Seventeen Positions of Interest: A Trial-by-Trial Reading of One Designed Binder

The target is a DUF1801 domain-containing protein from Chloroflexota.

Target sequence: MSREPGDGLKRENIYEVWGDLVENAAAAAPALIHAIYAALQEAHLAEYFNCREEYARHDGRPFLVLQWGSFEAHIDARPFGRHLDVYGILTIRRGLLDHPDPAVRIASLEGWERRDLQIFQTILKHAMEEALDALDEGRLL

Starting binder sequence: RELAISVVKAEFDSYEDFLAEVARQFAKKAKEIFEKDNGEELTEEQDRRIAKEALNHRDAVLDSAFGDDQ

The predicted pose of the binder on its target:
Amino acid sequence: MSREPGDGLKRENIYEVWGDLVENAAAAAPALIHAIYAALQEAHLAEYFNCREEYARHDGRPFLVLQWGSFEAHIDARPFGRHLDVYGILTIRRGLLDHPDPAVRIASLEGWERRDLQIFQTILKHAMEEALDALDEGRLL
Amino acid sequence: RELAISVVKAEFDSYEDFLAEVARQFAKKAKEIFEKDNGEELTEEQDRRIAKEALNHRDAVLDSAFGDDQ
């Protein structure tokens, strides 16, 4: 259902933004997204997360959508001049009676829920870091 | 490799402060790349221009990500 990176995300639900700006890598956007996707799939994460590759309607650019319970993240890569802006946005969906501020929702999580969030964050960031290492080392293109 | 941008909303009093820190980290990285390309420190004018371009880019990306609806 996501037709563009960020579709269906709500500003009020953002918990974290991460990413990097990669020198002279604008042309590597699809390869980098595919590498991140492969890293997530290789770890058998499909048992825990819904992880899918989507293609932006307006330019065909791949991006990732990852869902785990109330957690949802989108990972995208966009040109910034000749450089590549690769980023992720993690949101925490609000239930009807939950506080509108995700920071307050996080403070009220049970220990196991907080651990799941930390696992999700770590896995997402690590996959991006691994893909960036591969790009830096010339292993993607 | 360590990511140049990593910002958690819970550490900020407001959404505006959170977004400002995301933009600041992105702009910092953009300036570092420009200095590397030039081989020397930015002039004040270059610094302001790159910061403005970086902020406008991150605002557009984040606005696109939240471009719809209630």

The structures and outcomes below are all computed, not measured, so real experiments might show different binding effects.

Q: Trial 1. Statement: Val7Gly/Phe26Leu/Lys29Asp/Glu53Ile would impair recognition of the target. True?

A: True; recognition is predicted to be impaired, by a wide margin, against the running best, which here is the starting design. It stays in place. Binder residue 29, on the first helix, changes most clearly: Lys29 forms a salt bridge with target Asp20, whereas Asp29 puts a second negative charge beside it. That repulsion probably contributes. Leu26, also on the first helix, still reaches target Leu21, Phe80 and Asp85, as Phe26 does. Gly7, in the binder's strand, keeps the backbone pairing with target Val17, and Ile53, on the second helix, gains packing on Phe80. Nearby, binder Ala4 loses its contacts with Asp20. The four changes come together, so no single one can be blamed.

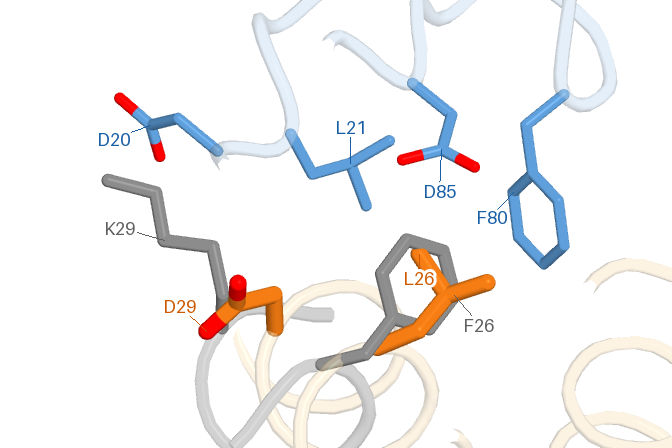
Close-up of Phe26Leu and Lys29Asp, with the old side chains in gray, the new ones in orange and target residues Asp20, Leu21, Phe80 and Asp85 in blue. Dashes in these pictures mark polar contacts in a single prediction; the discussion ignores those that don't recur across predictions.

Q: Trial 2. Briefly: Lys29Gln and binding?

A: Impairs it, the model predicts, and the starting design remains the running best. This change tests position 29 alone. Gln29 still packs on target Leu21 and hydrogen-bonds to both Asp20 and the backbone of Leu21, so contact is not lost. What goes is the positive charge. The likely reason for the drop is that a neutral side chain answers the negative charge of Asp20 less well than lysine does. Binder Ala4 and Ile5 also let go of Asp20 in this model.

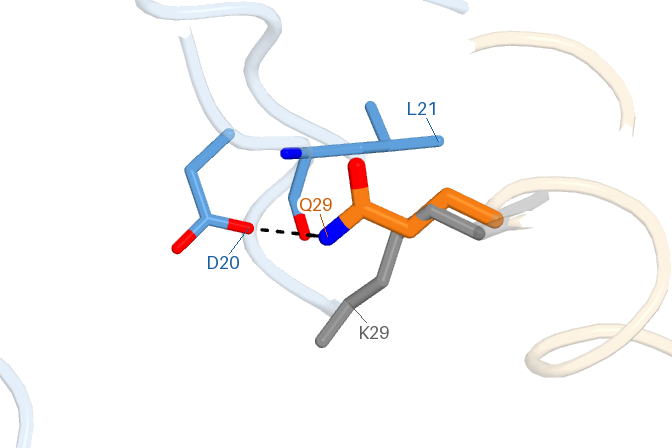
Close-up of Lys29Gln, with target residues Asp20 and Leu21.

Q: Trial 3. What's the binding outcome of Leu3Ile/Ile5Asn/Phe26Leu/Ser64Asn?

A: A reduction, by prediction, so the running best is still the starting design. Near the binder's start, Ile3 keeps most of the nonpolar contact that Leu3 makes, trading target Lys125 for Leu132. In the strand, Asn5 keeps its backbone pairing with target Gly19 but loses the side-chain packing on Trp18, Gly19 and Asp20. Leu26 holds only Leu21, where Phe26 also covers Phe80 and Asp85. On the second helix, Asn64 drops the hydrogen bond that Ser64 makes to target Arg78. Putting a polar side chain against Trp18 is a plausible part of the cost, though the group cannot be separated.

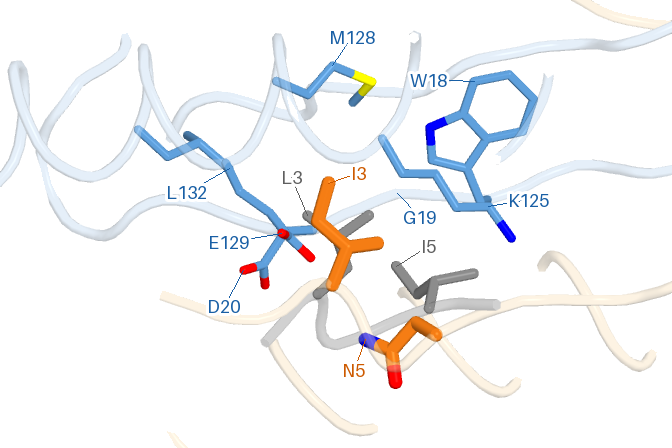
Close-up of Leu3Ile and Ile5Asn, with target residues Trp18, Gly19, Asp20, Lys125, Met128, Glu129 and Leu132.

Q: Trial 4. In the computational model, does Ser64Glu tighten or loosen the complex with the target?

A: It tightens the complex, and this design becomes the new running best. Residue 64 sits on the binder's second helix, facing positively charged target residues. Ser64 offers one hydrogen bond to Arg78; Glu64 forms salt bridges with both Arg61 and Arg78. The matching of opposite charges is the likely reason for the predicted gain. It comes despite losses elsewhere, including the salt bridge between binder Lys9 and target Asp101.

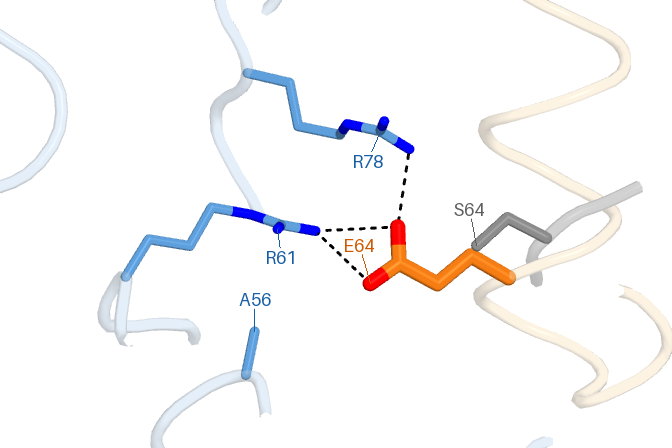
Close-up of Ser64Glu, with target residues Ala56, Arg61 and Arg78.

Q: Trial 5. Does Asp37Gln help or hurt?

A: Neither; predicted binding stays about the same, and the Ser64Glu design remains the running best. On the first helix, Asp37 has a mixed position: it bridges to target Arg82 but lies close to the like charge of Glu23. Gln37 gives up both the attraction and the repulsion, and hydrogen-bonds to Asn24 and Arg82 instead. Those effects may simply offset each other.

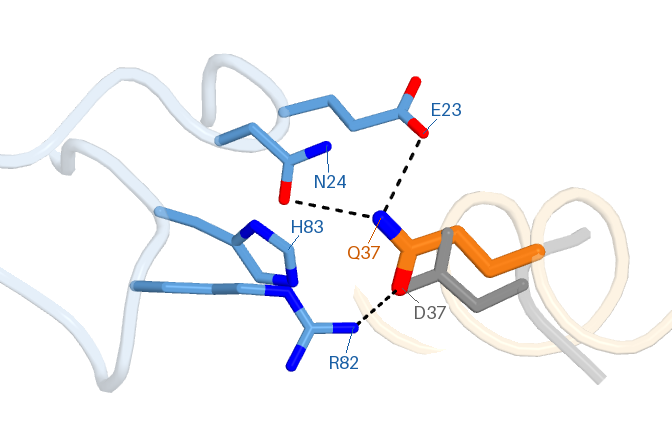
Close-up of Asp37Gln, with target residues Glu23, Asn24, Arg82 and His83.

Q: Trial 6. Quick q: does Lys9Asn/Phe18Tyr/Phe26Ala/Glu53Ser make the binder bind the target better?

A: No, it binds far worse in the prediction, and the running best is unchanged. Before the changes, Lys9, in the loop after the strand, packs on target Ile14 and Tyr15 and pairs with Tyr15 through its backbone. Phe18 packs on Ile14 and Val17, Phe26 covers Leu21, Phe80 and Asp85, and Glu53 makes only slight contact with Phe80. The model does not settle on a reliable placement for the new version, so its contacts cannot be read. Shrinking Phe26 to alanine removes a large nonpolar surface, which may matter, but the trial cannot isolate that.

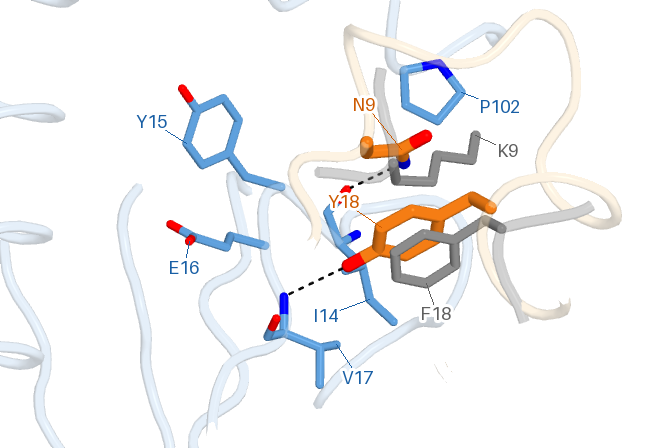
Close-up of Lys9Asn and Phe18Tyr, with target residues Ile14, Tyr15, Glu16, Val17 and Pro102.

Q: Trial 7. Statement: Glu11Gln would impair recognition of the target. True?

A: Not true; recognition is predicted to hold steady, and the running best stays as it was. Glu11 lies in the loop leading to the first helix and has no lasting contact with the target. Gln11 only grazes target Pro102 and Arg105. With so little contact before or after, a flat result is unsurprising.

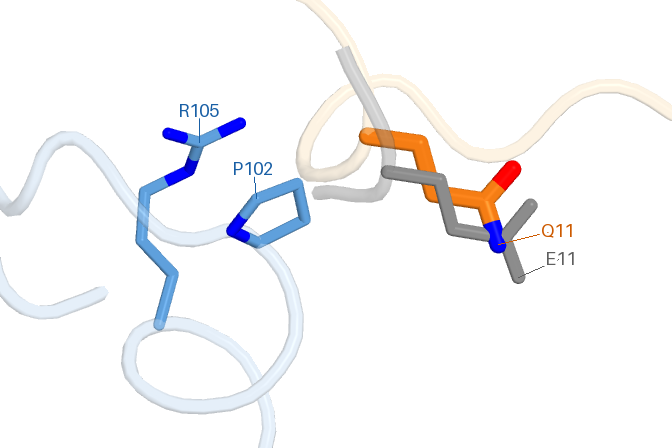
Close-up of Glu11Gln, with target residues Pro102 and Arg105.

Q: Trial 8. Briefly: Phe26Trp and binding?

A: Impairs it, according to the model, so the Ser64Glu design is still the running best. Trp26 remains aromatic and still packs on target Leu21 and Phe80, but it loses Asp85. Binder Arg1 and Ala4 even pick up contacts, with Asp136 and Asp20. A larger ring system may fit this spot less comfortably than phenylalanine; the contacts alone do not settle it.

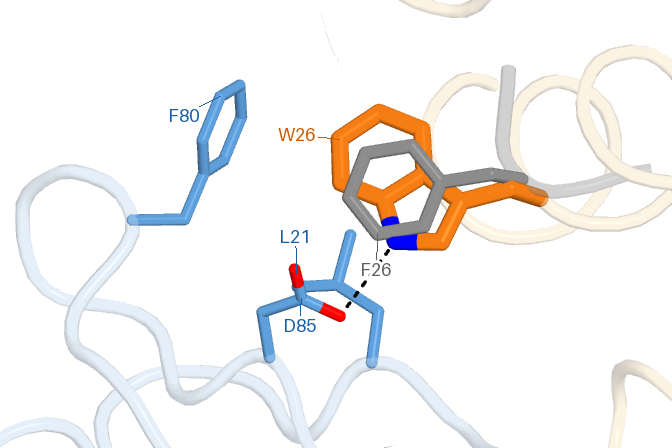
Close-up of Phe26Trp, with target residues Leu21, Phe80 and Asp85.

Q: Trial 9. What's the binding outcome of Glu11Trp/Phe18Val/Phe26Lys/Phe66Leu?

A: A large predicted reduction; the running best does not change. Trp11 finds no steady partner. Val18 only grazes target Ile14 and Val17, which Phe18 packs on firmly. Lys26 gains a salt bridge with Asp85 but leaves Leu21 and Phe80, and binder Arg58 loses its own bridge to Asp85. On the second helix, Leu66 keeps Leu9 and Arg11 but loses Lys10 and Ile14. Less nonpolar bulk at several places probably outweighs the one new charge pair, though the shares are unknown.

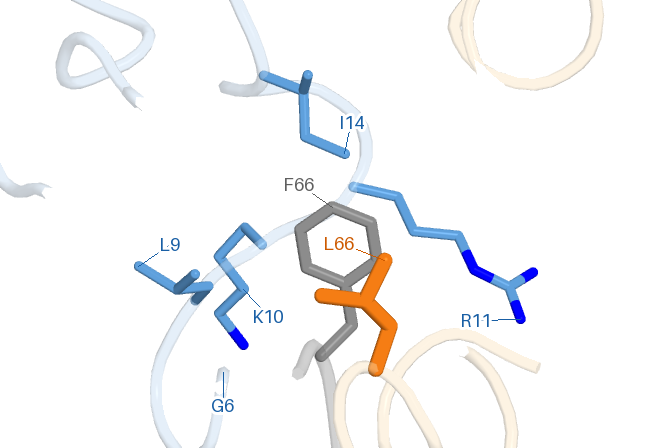
Close-up of Phe66Leu, with target residues Gly6, Leu9, Lys10, Arg11 and Ile14.

Q: Trial 10. In the computational model, does His57Ile tighten or loosen the complex with the target?

A: It loosens the complex, and the running best stands. His57, on the second helix, does two jobs: it packs on target Phe80 and hydrogen-bonds to Asp85. Ile57 keeps the first and cannot do the second, since its side chain is entirely nonpolar. The lost hydrogen bond is the likely reason for the predicted drop.

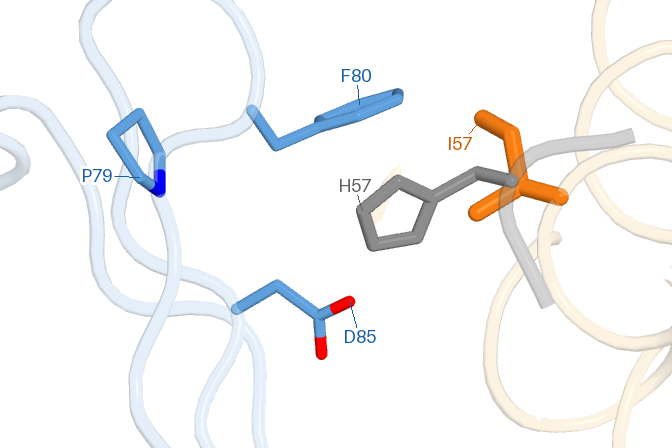
Close-up of His57Ile, with target residues Pro79, Phe80 and Asp85.

Q: Trial 11. Does Ile5Val/Lys9Val/Ala54Met/Asp63Arg help or hurt?

A: Helps, in the prediction, and this design, which also carries Ser64Glu, becomes the new running best. Val5 keeps the backbone pairing with target Gly19 and the packing on Trp18 and Gly19. Val9 keeps its pairing with Tyr15 and its packing on Ile14 and Tyr15, and adds Pro102. On the second helix, Met54 packs on Phe80, which Ala54 hardly reaches, while Arg63 gives up the salt bridge that Asp63 makes with Arg11. Phe26 shifts too, now resting on Gly19 and Asp20. Added nonpolar contact at 9 and 54 may explain the gain, but the changes were never tried separately.

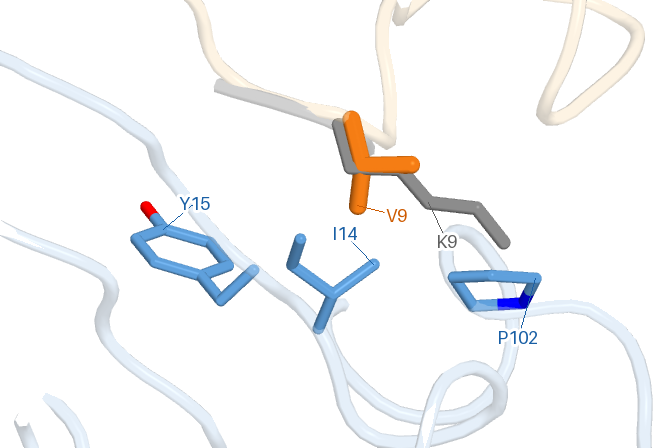
Close-up of Lys9Val, with target residues Ile14, Tyr15 and Pro102.

Q: Trial 12. Quick q: does Ala10Glu make the binder bind the target better?

A: No, it binds worse by prediction, and the trial 11 design remains the running best. Ala10, in the loop before the first helix, packs on target Ala103. Glu10 looks busier: it bridges to Arg114, hydrogen-bonds to target Tyr15 and packs on Tyr15 and Ile106. Yet binder Val9 loses Ile14 and Glu64 loses its bridge to Arg61. The larger, charged side chain may disturb its surroundings, but the contacts do not fully explain the result.

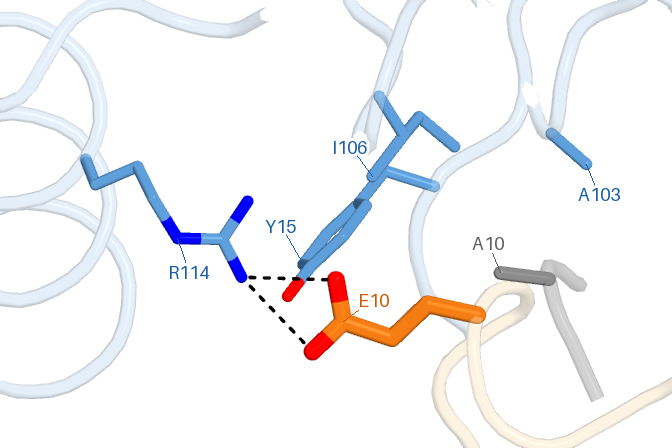
Close-up of Ala10Glu, with target residues Tyr15, Ala103, Ile106 and Arg114.

Q: Trial 13. Statement: Phe26Leu would impair recognition of the target. True?

A: True; recognition is predicted to be strongly impaired, and the running best is kept. This time the change stands alone. Phe26 packs on target Gly19 and Asp20, while Leu26 makes only light contact with Asp20, Leu21 and Asp85. Losing the aromatic ring and its surface is the likely cause. Binder Arg1 and Ala4 also lose contacts with Asp133, Asp136 and Asp20, even as a few new ones form elsewhere.

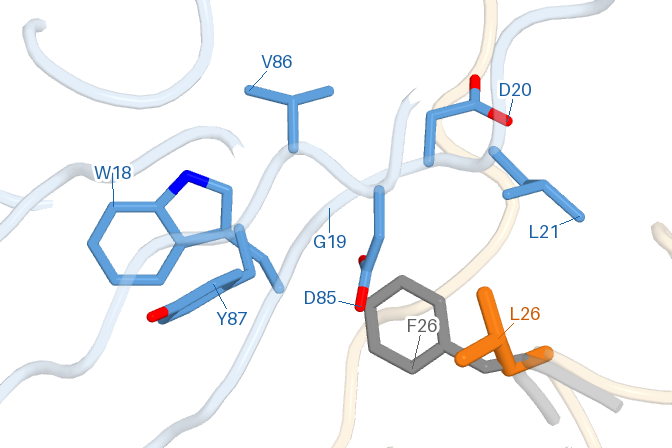
Close-up of Phe26Leu, with target residues Trp18, Gly19, Asp20, Leu21, Asp85, Val86 and Tyr87.

Q: Trial 14. Briefly: Phe26Asn and binding?

A: Impairs it badly, the model predicts, leaving the running best in place. Asn26 is smaller and polar, and it merely grazes target Leu21 and Asp85 in place of Phe26's packing on Gly19 and Asp20. The loss of nonpolar, aromatic surface again seems the simplest explanation.

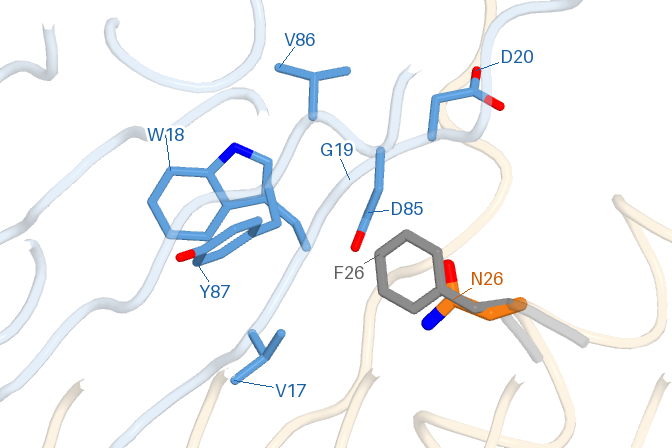
Close-up of Phe26Asn, with target residues Val17, Trp18, Gly19, Asp20, Asp85, Val86 and Tyr87.

Q: Trial 15. What's the binding outcome of Phe66Glu?

A: A predicted reduction, so the running best holds. Phe66, near the end of the second helix, packs on target Leu9, Lys10, Arg11 and Ile14. Glu66 gains a salt bridge with Arg11 but keeps none of the other three. One charge pair probably does not repay the nonpolar contact given up.

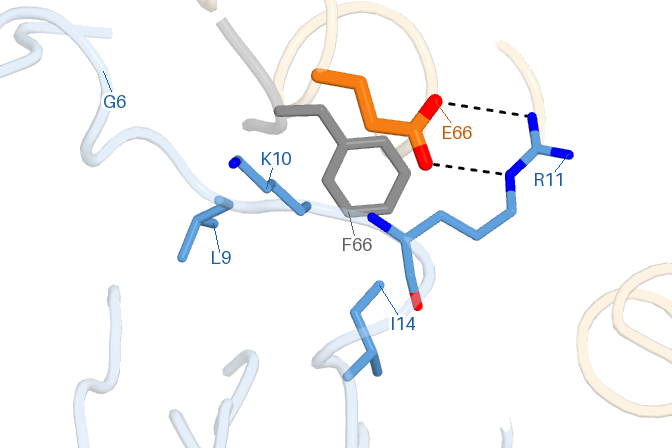
Close-up of Phe66Glu, with target residues Gly6, Leu9, Lys10, Arg11 and Ile14.

Q: Trial 16. In the computational model, does Leu3Thr/Ala4Lys/Val7Tyr/Val9Met tighten or loosen the complex with the target?

A: It loosens the complex greatly, and the running best is unchanged. All four residues lie along the binder's first stretch. Leu3 packs on target Trp18, Lys125, Met128 and Glu129; Ala4, Val7 and Val9 pair through their backbones with Gly19, Val17 and Tyr15. No dependable placement emerges for the changed binder, so its new contacts are unknown. Swapping nonpolar Leu3 for a smaller, polar threonine may contribute, but nothing here separates the four.

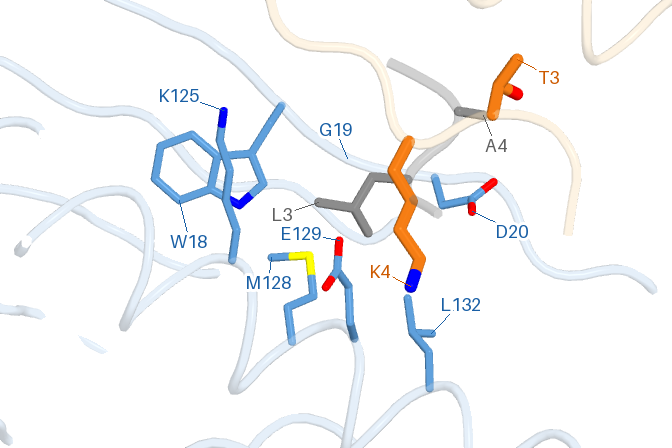
Close-up of Leu3Thr and Ala4Lys, laid onto the earlier design's pose, with target residues Trp18, Gly19, Asp20, Lys125, Met128, Glu129 and Leu132.

Q: Trial 17. Does Glu16Met/Phe26Leu/Ala30Phe/Leu62Arg help or hurt?

A: Hurts, and by a large predicted margin; the running best stays. Met16 loses the salt bridge that Glu16 makes with target Arg11, and Arg62 loses Leu62's packing on Ile89. Phe30 does gain packing on Leu21, Phe80 and His83, but Leu26 again makes only light contact. Since Phe26Leu alone gave a large drop in trial 13, it probably accounts for much of this one; the other three remain unresolved.

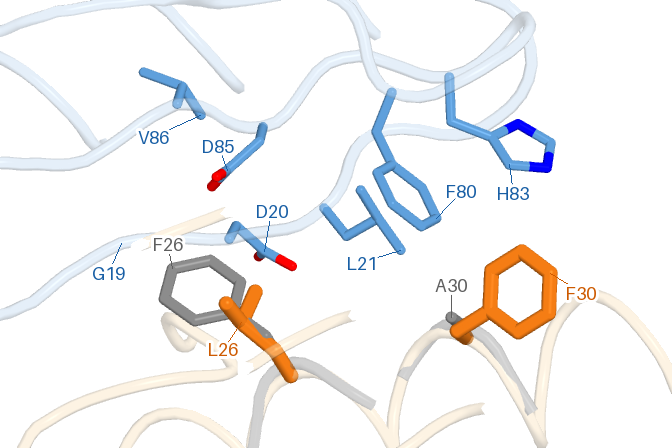
Close-up of Phe26Leu and Ala30Phe, with target residues Gly19, Asp20, Leu21, Phe80, His83, Asp85 and Val86.

The trials end here. The overall best by prediction is the trial 11 design, which differs from the start by Ile5Val, Lys9Val, Ala54Met, Asp63Arg and Ser64Glu.

Final binder sequence: RELAVSVVVAEFDSYEDFLAEVARQFAKKAKEIFEKDNGEELTEEQDRRIAKEMLNHRDAVLREAFGDDQ

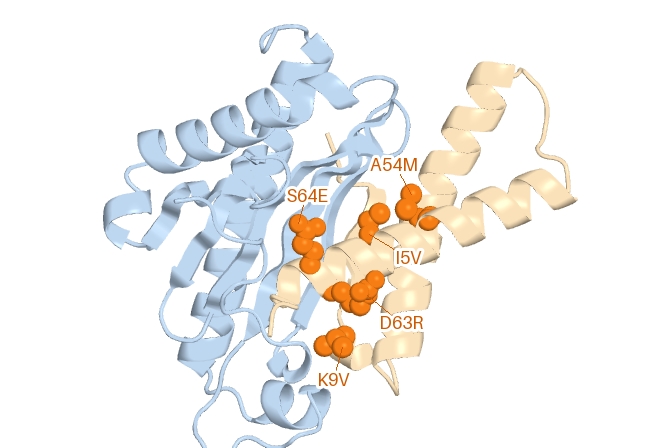
The whole final complex, with the target in pale blue, the binder in pale orange and the side chains that differ from the start as orange spheres.

What does this target want from a binder? The predictions favor phenylalanine at binder position 26 above all: leucine, asparagine and tryptophan each do worse there on their own. They favor a positive charge at 29, facing target Asp20, and a negative one at 64, facing Arg61 and Arg78. At 57, histidine is favored because it can both pack on Phe80 and hydrogen-bond to Asp85. At 66, a large nonpolar side chain suits the patch around Leu9 and Ile14 better than an acid does.

The binder's strand pairs with the target's strand from Tyr15 to Gly19, largely through its backbone. Nonpolar side chains at 3, 5 and 9 fit that arrangement, and methionine at 54 adds contact with Phe80, but the evidence at these positions comes only from grouped changes. Positions 11 and 37 tolerate glutamine with little predicted effect.

What to avoid, on these predictions, is an acid beside Asp20, a small or polar residue at 26, and a bulky charge at 10. A new salt bridge is no guarantee either: at 10 and 66, gaining one came with weaker predicted binding.